# Designing a nanobody against TusB

The starting design was a 113-residue nanobody (VHH) directed at protein TusB from Enterobacterales. All structures and outcomes described here were computed rather than measured. Residues are numbered sequentially along each chain, not by an antibody scheme.

Target sequence: MLYTVSRSPYQDDFNAMLGLISDTDDVLLIQNGVLLGINENRYLIELLRTGAGIYALEADIAARGLIEQISNRVQVIDYKGFVNLTVKHKQNFAW

Starting design: QVQLQESGGGLVQPGGSLRLSCAASGTLVSSVNMGWYRQAPGKERELVASIAYSGKLEYAESVEGRFTISRDNVKNTLYLQMNSLKPEDTAMYYCRDFFNKSWGQGTQVTVSS

Modelled complex:
Amino acid sequence: MLYTVSRSPYQDDFNAMLGLISDTDDVLLIQNGVLLGINENRYLIELLRTGAGIYALEADIAARGLIEQISNRVQVIDYKGFVNLTVKHKQNFAW
Amino acid sequence: QVQLQESGGGLVQPGGSLRLSCAASGTLVSSVNMGWYRQAPGKERELVASIAYSGKLEYAESVEGRFTISRDNVKNTLYLQMNSLKPEDTAMYYCRDFFNKSWGQGTQVTVSS
């Protein structure tokens, strides 16, 4: 499953999302969801513990001035990488 | 099929130095974010250092100023230079490819007088 996150969830929403994610899944951070990928964000550690790949769209990071704050544990991708990630999975789910 | 092979671990005295290597195949170290993790017995695996595809470096606070991550794009190899080693640096060290979600087998580092 590819989980696409476009906003920072509240704590209860986050726990529900974590309960669904496994190490065969990937998480794609877009729009305001890229804030989950910065080093100061406590929820990033929990996402990484799921074993899922954590990816963030370069354009959304740059638009928010976050290039230096994004964790190296999050792989930054362009639109080509986004398309490749969406075709890798049979299902995509928006949060 | 990404494969990561760590080497360079061993037994060293406090204050000593080691250089770890991670030879990669099936991916280019220049194209993905890579890192070094370590795990001491009974503890969770923790990030030590990472290098983004752009060259941006990040270090755990406990190793900053003592450890240096680098890569050789020609040899397709990731390095960790470890200086001023302390007993608390004793752990199994793992190479990580964040894009492909791949781990190496690990190399043991033991710092003991």

The nanobody sat against the target loop from I67 to V74 and the strand that follows it. Binder residues N33 in CDR1 and S50, K56 and E58 in CDR2 all hydrogen-bonded to target N72, while binder L47 and F98 rested against target R73. In CDR3, F99 covered target strand residues Y55, Q75 and I77, and K101 reached an acidic patch around target D26. Framework E44 formed a salt bridge with target R49.

Each variant was made from the best design so far, called the template.

## K56Y

Binder K56 hydrogen-bonded to the backbone of target I67 and I70, and through its own backbone to target N72. Versus the template, the K56Y variant was predicted to be a far weaker binder. It could not be placed reliably on the target. A rigid ring probably could not reach the loop backbone as the flexible lysine did.

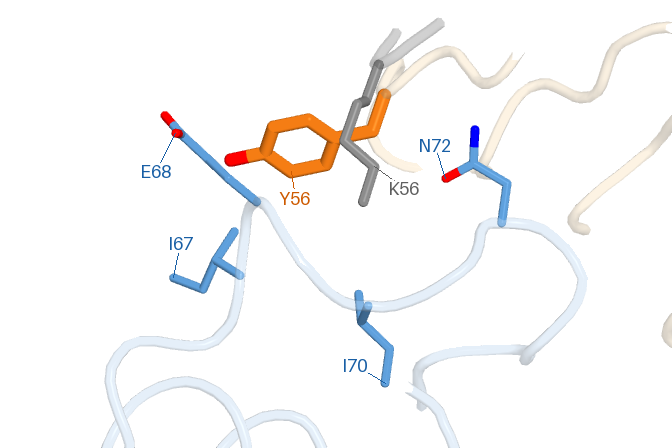
K56Y near target I67, E68, I70 and N72, with the old side chain in gray, the new one in orange and target residues in blue. The close-ups each come from a single predicted structure, whose polar contacts are dashed; only those that persist from model to model count as bonds in the text.

## S54W

Binder S54, in CDR2, had no consistent contact with the target. Once S54W was made, the binder was expected to grip more tightly, and this variant became the template. W54 lay against target I67, I70 and V76, and neighboring binder Y53 gained contact with V76. The large indole probably covered a hydrophobic patch that serine had left open.

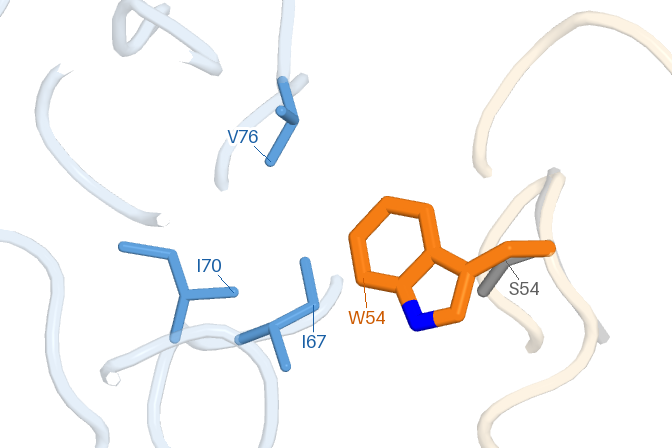
S54W beside target I67, I70 and V76.

## V32K/N33D/Y53F

In CDR1, V32 only grazed target Q75, whereas N33 hydrogen-bonded to the backbone of target N72 and V74 and also engaged Q75. Binder Y53 rested on target V76. According to the model, V32K/N33D/Y53F likely diminished binding greatly, leaving no dependable pose. An aspartate side chain cannot donate hydrogen bonds as asparagine does, which may have mattered, but no replacement was tested alone.

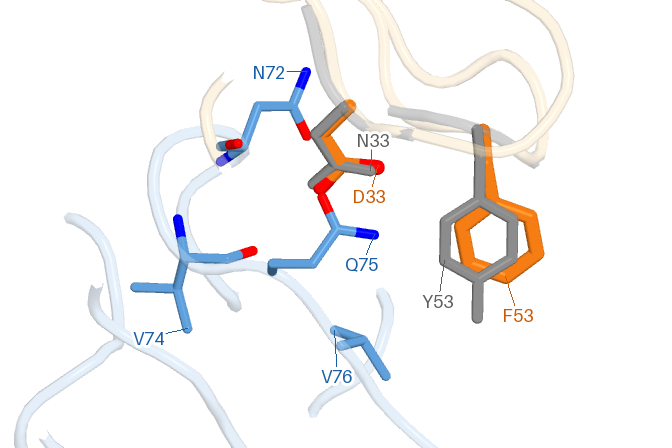
Y53F and N33D laid onto the template's pose, near target N72, V74, Q75 and V76.

## N33R/S50L/F98G

Binder N33 and S50 both hydrogen-bonded to target N72, and F98, in CDR3, now lay against target N72 and R73. The N33R/S50L/F98G form was predicted to grip far less tightly, and its placement was uncertain. Crowding by arginine and leucine or loss of the ring could each have disturbed the fit around target N72.

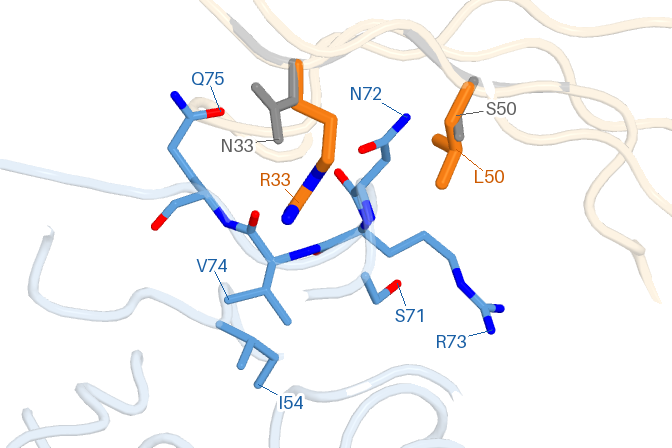
N33R and S50L laid onto the template's pose, with target I54 and S71 through Q75.

## F98Q

This replacement put a polar amide where binder F98 met target N72 and R73. Against the template, F98Q was computed to be much the weaker binder. No reliable pose emerged. Glutamine presumably lacked the flat, nonpolar face that phenylalanine offered these residues.

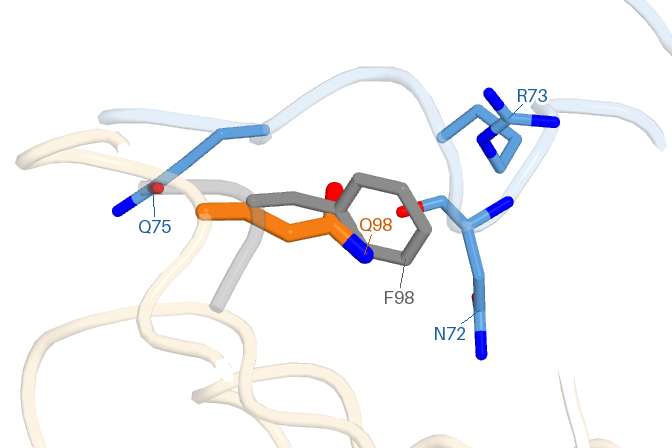
F98Q near target N72, R73 and Q75.

## F98D

Here the same binder ring, beside target N72 and R73, gave way to a short acid. With F98D in place, the modelled grip was far looser, and the complex had no settled arrangement. Any attraction to the target arginine apparently could not make up for the lost packing.

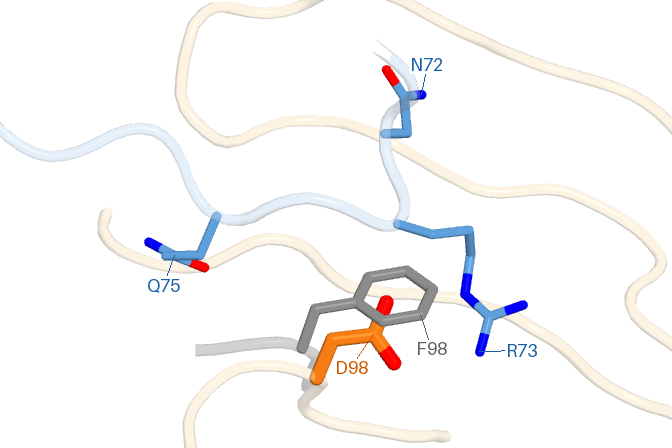
F98D near target N72, R73 and Q75.

## Y53L

Binder Y53, in CDR2, leaned on target V76. The model indicated that Y53L likely reduced binding sharply. It gave no trustworthy pose to inspect. Since leucine is also hydrophobic, the position may depend on tyrosine's particular shape or its hydroxyl.

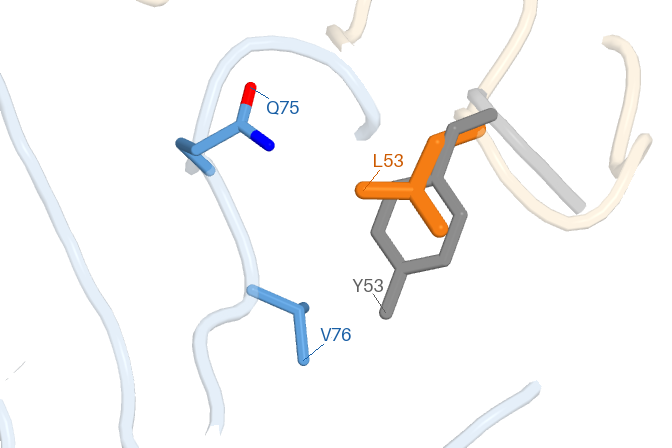
Y53L beside target Q75 and V76.

## K101H

Binder K101 formed a salt bridge with target D26, hydrogen-bonded to the backbone of target D23 and D25, and touched target G53, although it lay near the target's positively charged K88. The K101H form was predicted to hold the target less tightly. H101 rested against target A52 and G53 and hydrogen-bonded to the G53 backbone, but lost the acidic patch. Those new contacts were probably worth less than the ones made by a long, charged side chain.

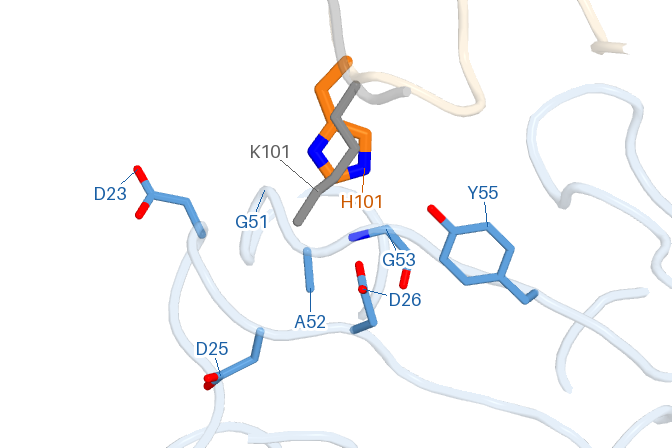
K101H among target D23, D25, D26, A52 and G53.

## K56Y alongside W54

In the template carrying W54, binder K56 hydrogen-bonded to the backbone of target E68 and I70, lay along E68, and kept its backbone bond to target N72. Versus this template, K56Y was again predicted to bind far more weakly, with no reliable placement. The added hydrophobic contacts seemingly did not make the lysine dispensable.

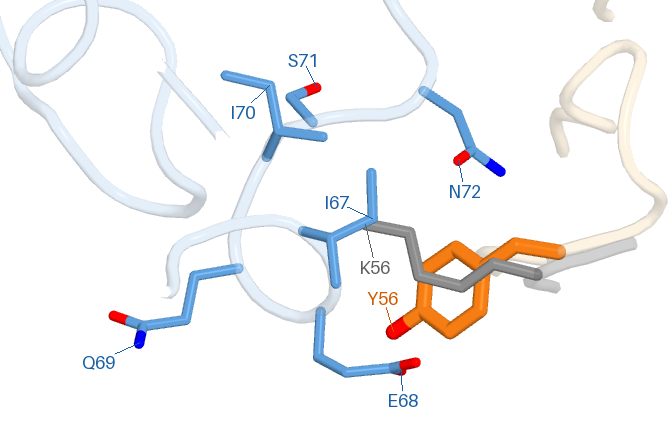
K56Y beside the target loop from I67 to N72.

## F98W

This replacement enlarged the binder ring that rested on target N72 and R73. Once F98W was made, the expected grip became much looser, and the pose was unresolved. Together with the glutamine and aspartate variants, this suggested that the site needed phenylalanine's size and shape, and that aromatic character alone was insufficient.

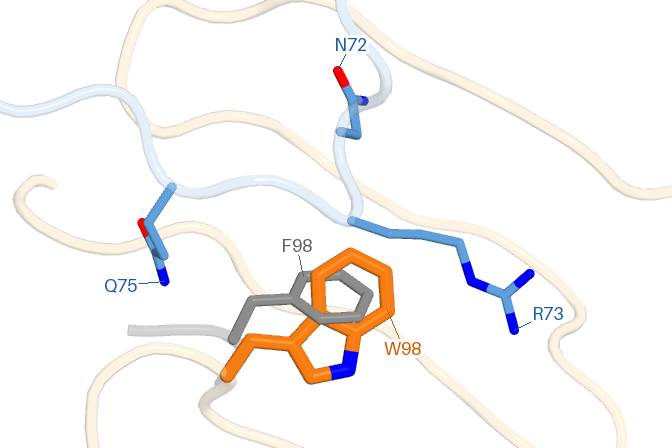
F98W near target N72, R73 and Q75.

## K56D/F99W/K101R

Binder K56 held the target loop backbone, and K101 paired with target D26. Binder F99 covered target Y55, Q75 and I77 and hydrogen-bonded to Y55 through its backbone. By the model's account, K56D/F99W/K101R likely weakened binding severely. No credible pose remained. Charge reversal at position 56 and extra bulk in CDR3 were both plausible causes, but could not be separated.

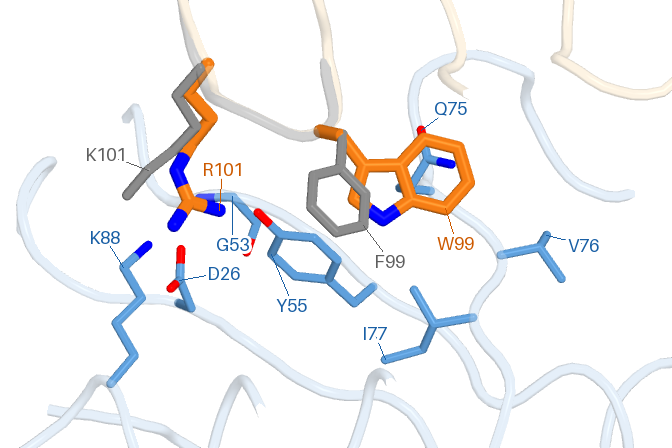
K101R and F99W laid onto the template's pose, near target D26, Y55, Q75, I77 and K88.

## S31E

Binder S31, in CDR1, made only glancing contact with target Q75. The S31E form was predicted to grip about as tightly as the template, and was not carried forward. E31 likewise only brushed Q75, so the added charge probably found neither a partner nor a conflict.

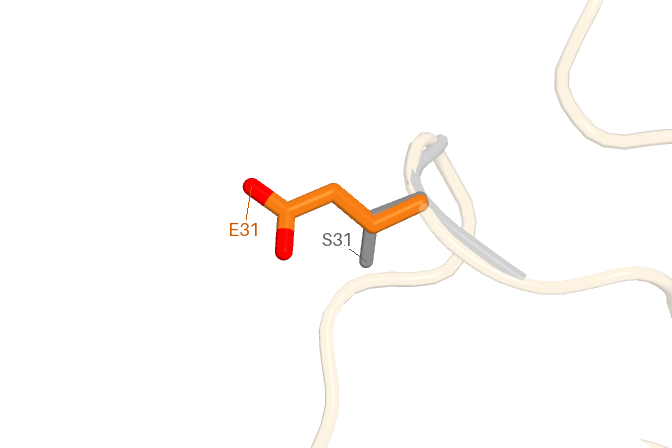
S31E, with no target residue close enough to be drawn.

## F99L

The ring of binder F99 lay across target Y55, Q75 and I77. Versus the template, the F99L variant was predicted to be a far stronger binder, and it became the new template. L99 kept the backbone hydrogen bond to Y55 and the packing against Y55 and Q75, but lost I77. A smaller hydrophobic side chain may have fitted the strands more easily, although the contacts alone did not explain so large a gain.

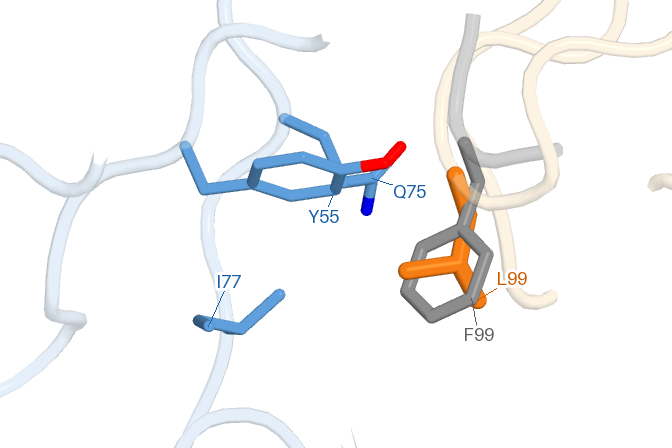
F99L against target Y55, Q75 and I77.

## I51P

Binder I51, in CDR2, scarcely reached target N72. With I51P made, the binder was expected to hold on far more loosely, and no dependable pose was found. Proline restricts the backbone and removes its amide hydrogen, so it may have distorted the segment that positions binder S50, Y53 and W54.

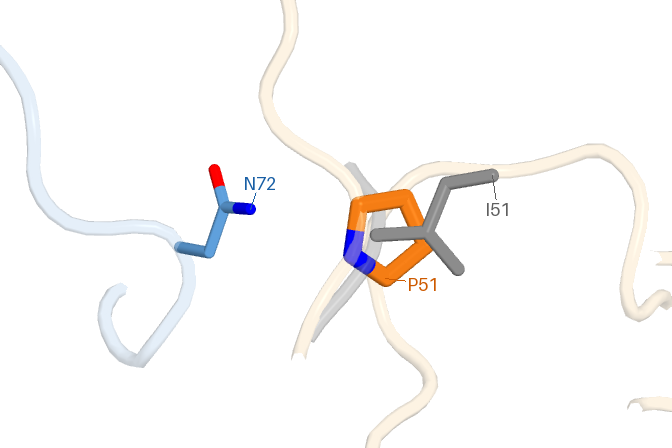
I51P laid onto the template's pose, near target N72.

## E58V

Binder E58 hydrogen-bonded to target N39 and to the backbone of target N72, against which it also packed. The model suggested that E58V greatly diminished binding. The variant's position on the target was uncertain. Valine is short and cannot form side-chain hydrogen bonds, which probably accounted for the loss.

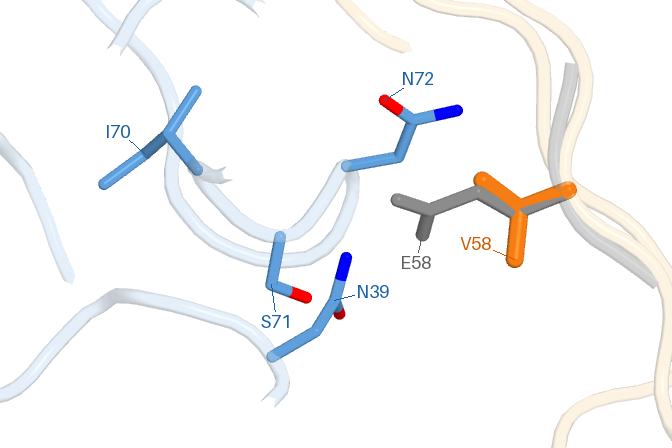
E58V laid onto the template's pose, near target N39, I70, S71 and N72.

## V32L

Binder V32 had only marginal contact with target Q75. The V32L form was computed to grip far less tightly and lacked a reliable pose. The contacts did not explain this. A longer side chain, whether leucine or the earlier lysine, might have shifted CDR1 and with it the adjacent N33.

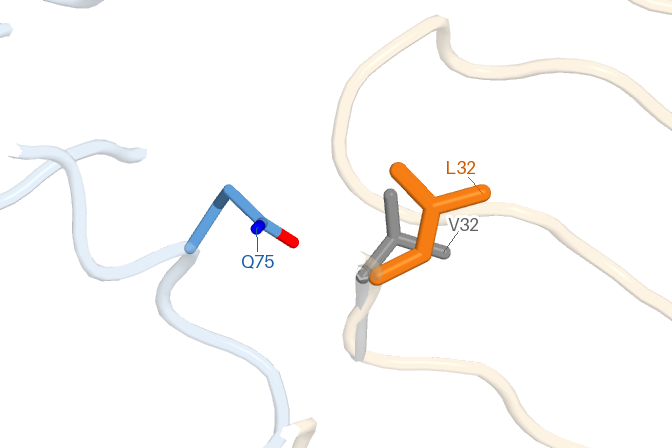
V32L near target Q75.

## V29F/S31Q/S50T

In CDR1, V29 had no persistent target contact and S31 skimmed target Q75. In CDR2, S50 packed against target N72 and hydrogen-bonded to it through both side chain and backbone. Versus the template, V29F/S31Q/S50T was predicted to be the stronger binder, and all three replacements were kept.

F29 still had no steady partner, while Q31 gained a hydrogen bond from its backbone to target Q75. T50 retained the packing and side-chain bond to target N72, though not the backbone bond. The new Q75 bond may have helped, but no single replacement could be credited.

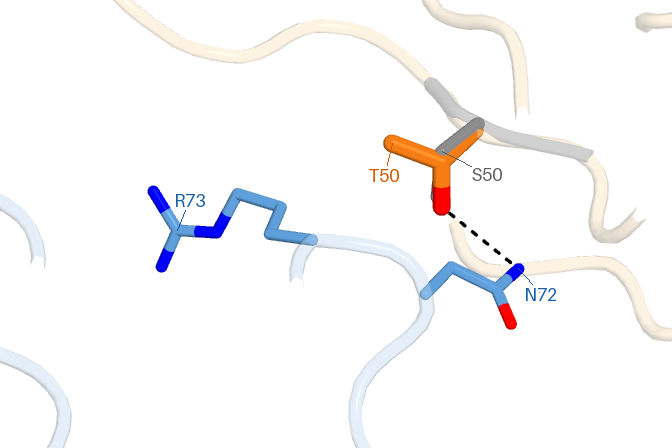
S50T beside target N72 and R73.

## K56Q/F98M/K101R

Binder K56 hydrogen-bonded to the backbone of target E68 and I70, binder F98 rested on target R73, and binder K101 reached target D23, D25 and D26. Once K56Q/F98M/K101R was made, the binder was expected to grip far more loosely than the template, which stayed unchanged. The variant could not be placed with any certainty. Losing the charge at 56, losing the ring at 98 or adding bulk at 101 could each have contributed, but none of these replacements was tested alone.

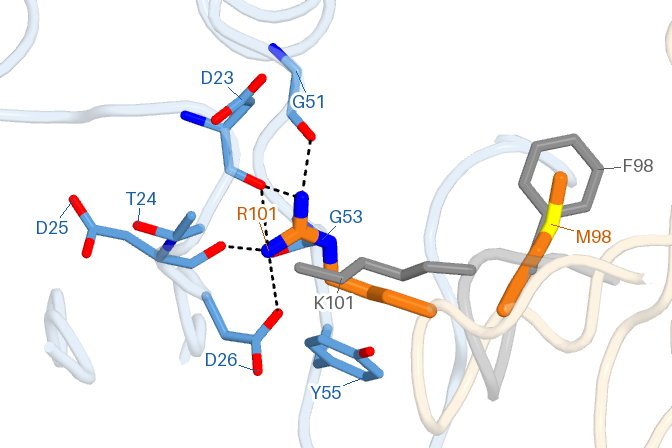
K101R and F98M, with target D23, D25, D26, G53 and Y55.

## The final design: V29F/S31Q/S50T/S54W/F99L

The best design overall had this sequence: QVQLQESGGGLVQPGGSLRLSCAASGTLFSQVNMGWYRQAPGKERELVATIAYWGKLEYAESVEGRFTISRDNVKNTLYLQMNSLKPEDTAMYYCRDFLNKSWGQGTQVTVSS

It was predicted to bind far better than the starting design, and its interface was modelled with confidence.

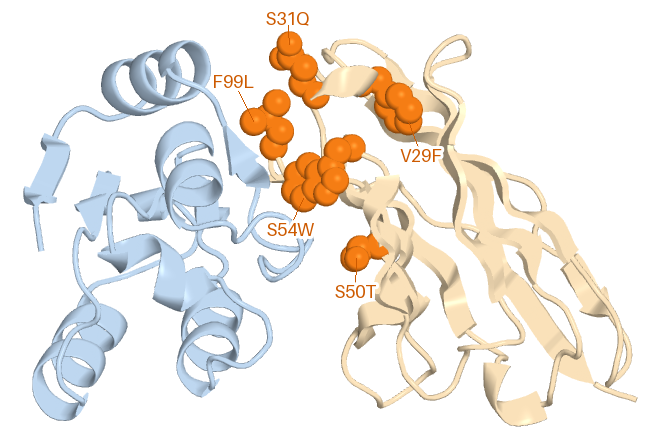
The whole final complex, with the target in pale blue, the binder in pale orange and side chains that differ from the start as orange spheres.

## What TusB wants from a binder

The predictions favored a polar network around target N72 and its loop. On the binder, this meant asparagine at 33, a small hydroxyl side chain at 50, lysine at 56 and glutamate at 58. Lysine was also favored at 101, where it could reach target D23, D25 and D26.

Around that network, they favored hydrophobic side chains matched in size to each site: tryptophan at binder position 54 over target I67, I70 and V76, tyrosine at 53 against target V76, phenylalanine at 98 against target R73, and leucine at 99 by target Y55 and Q75. Binder position 31 tolerated longer polar side chains.

The predictions argued against a polar or larger side chain at binder position 98, tyrosine at 56, leucine at 53, valine at 58 and histidine at 101. They also favored leaving binder V32 and I51 alone, since these residues hardly met the target but may have held the contacting loops in shape.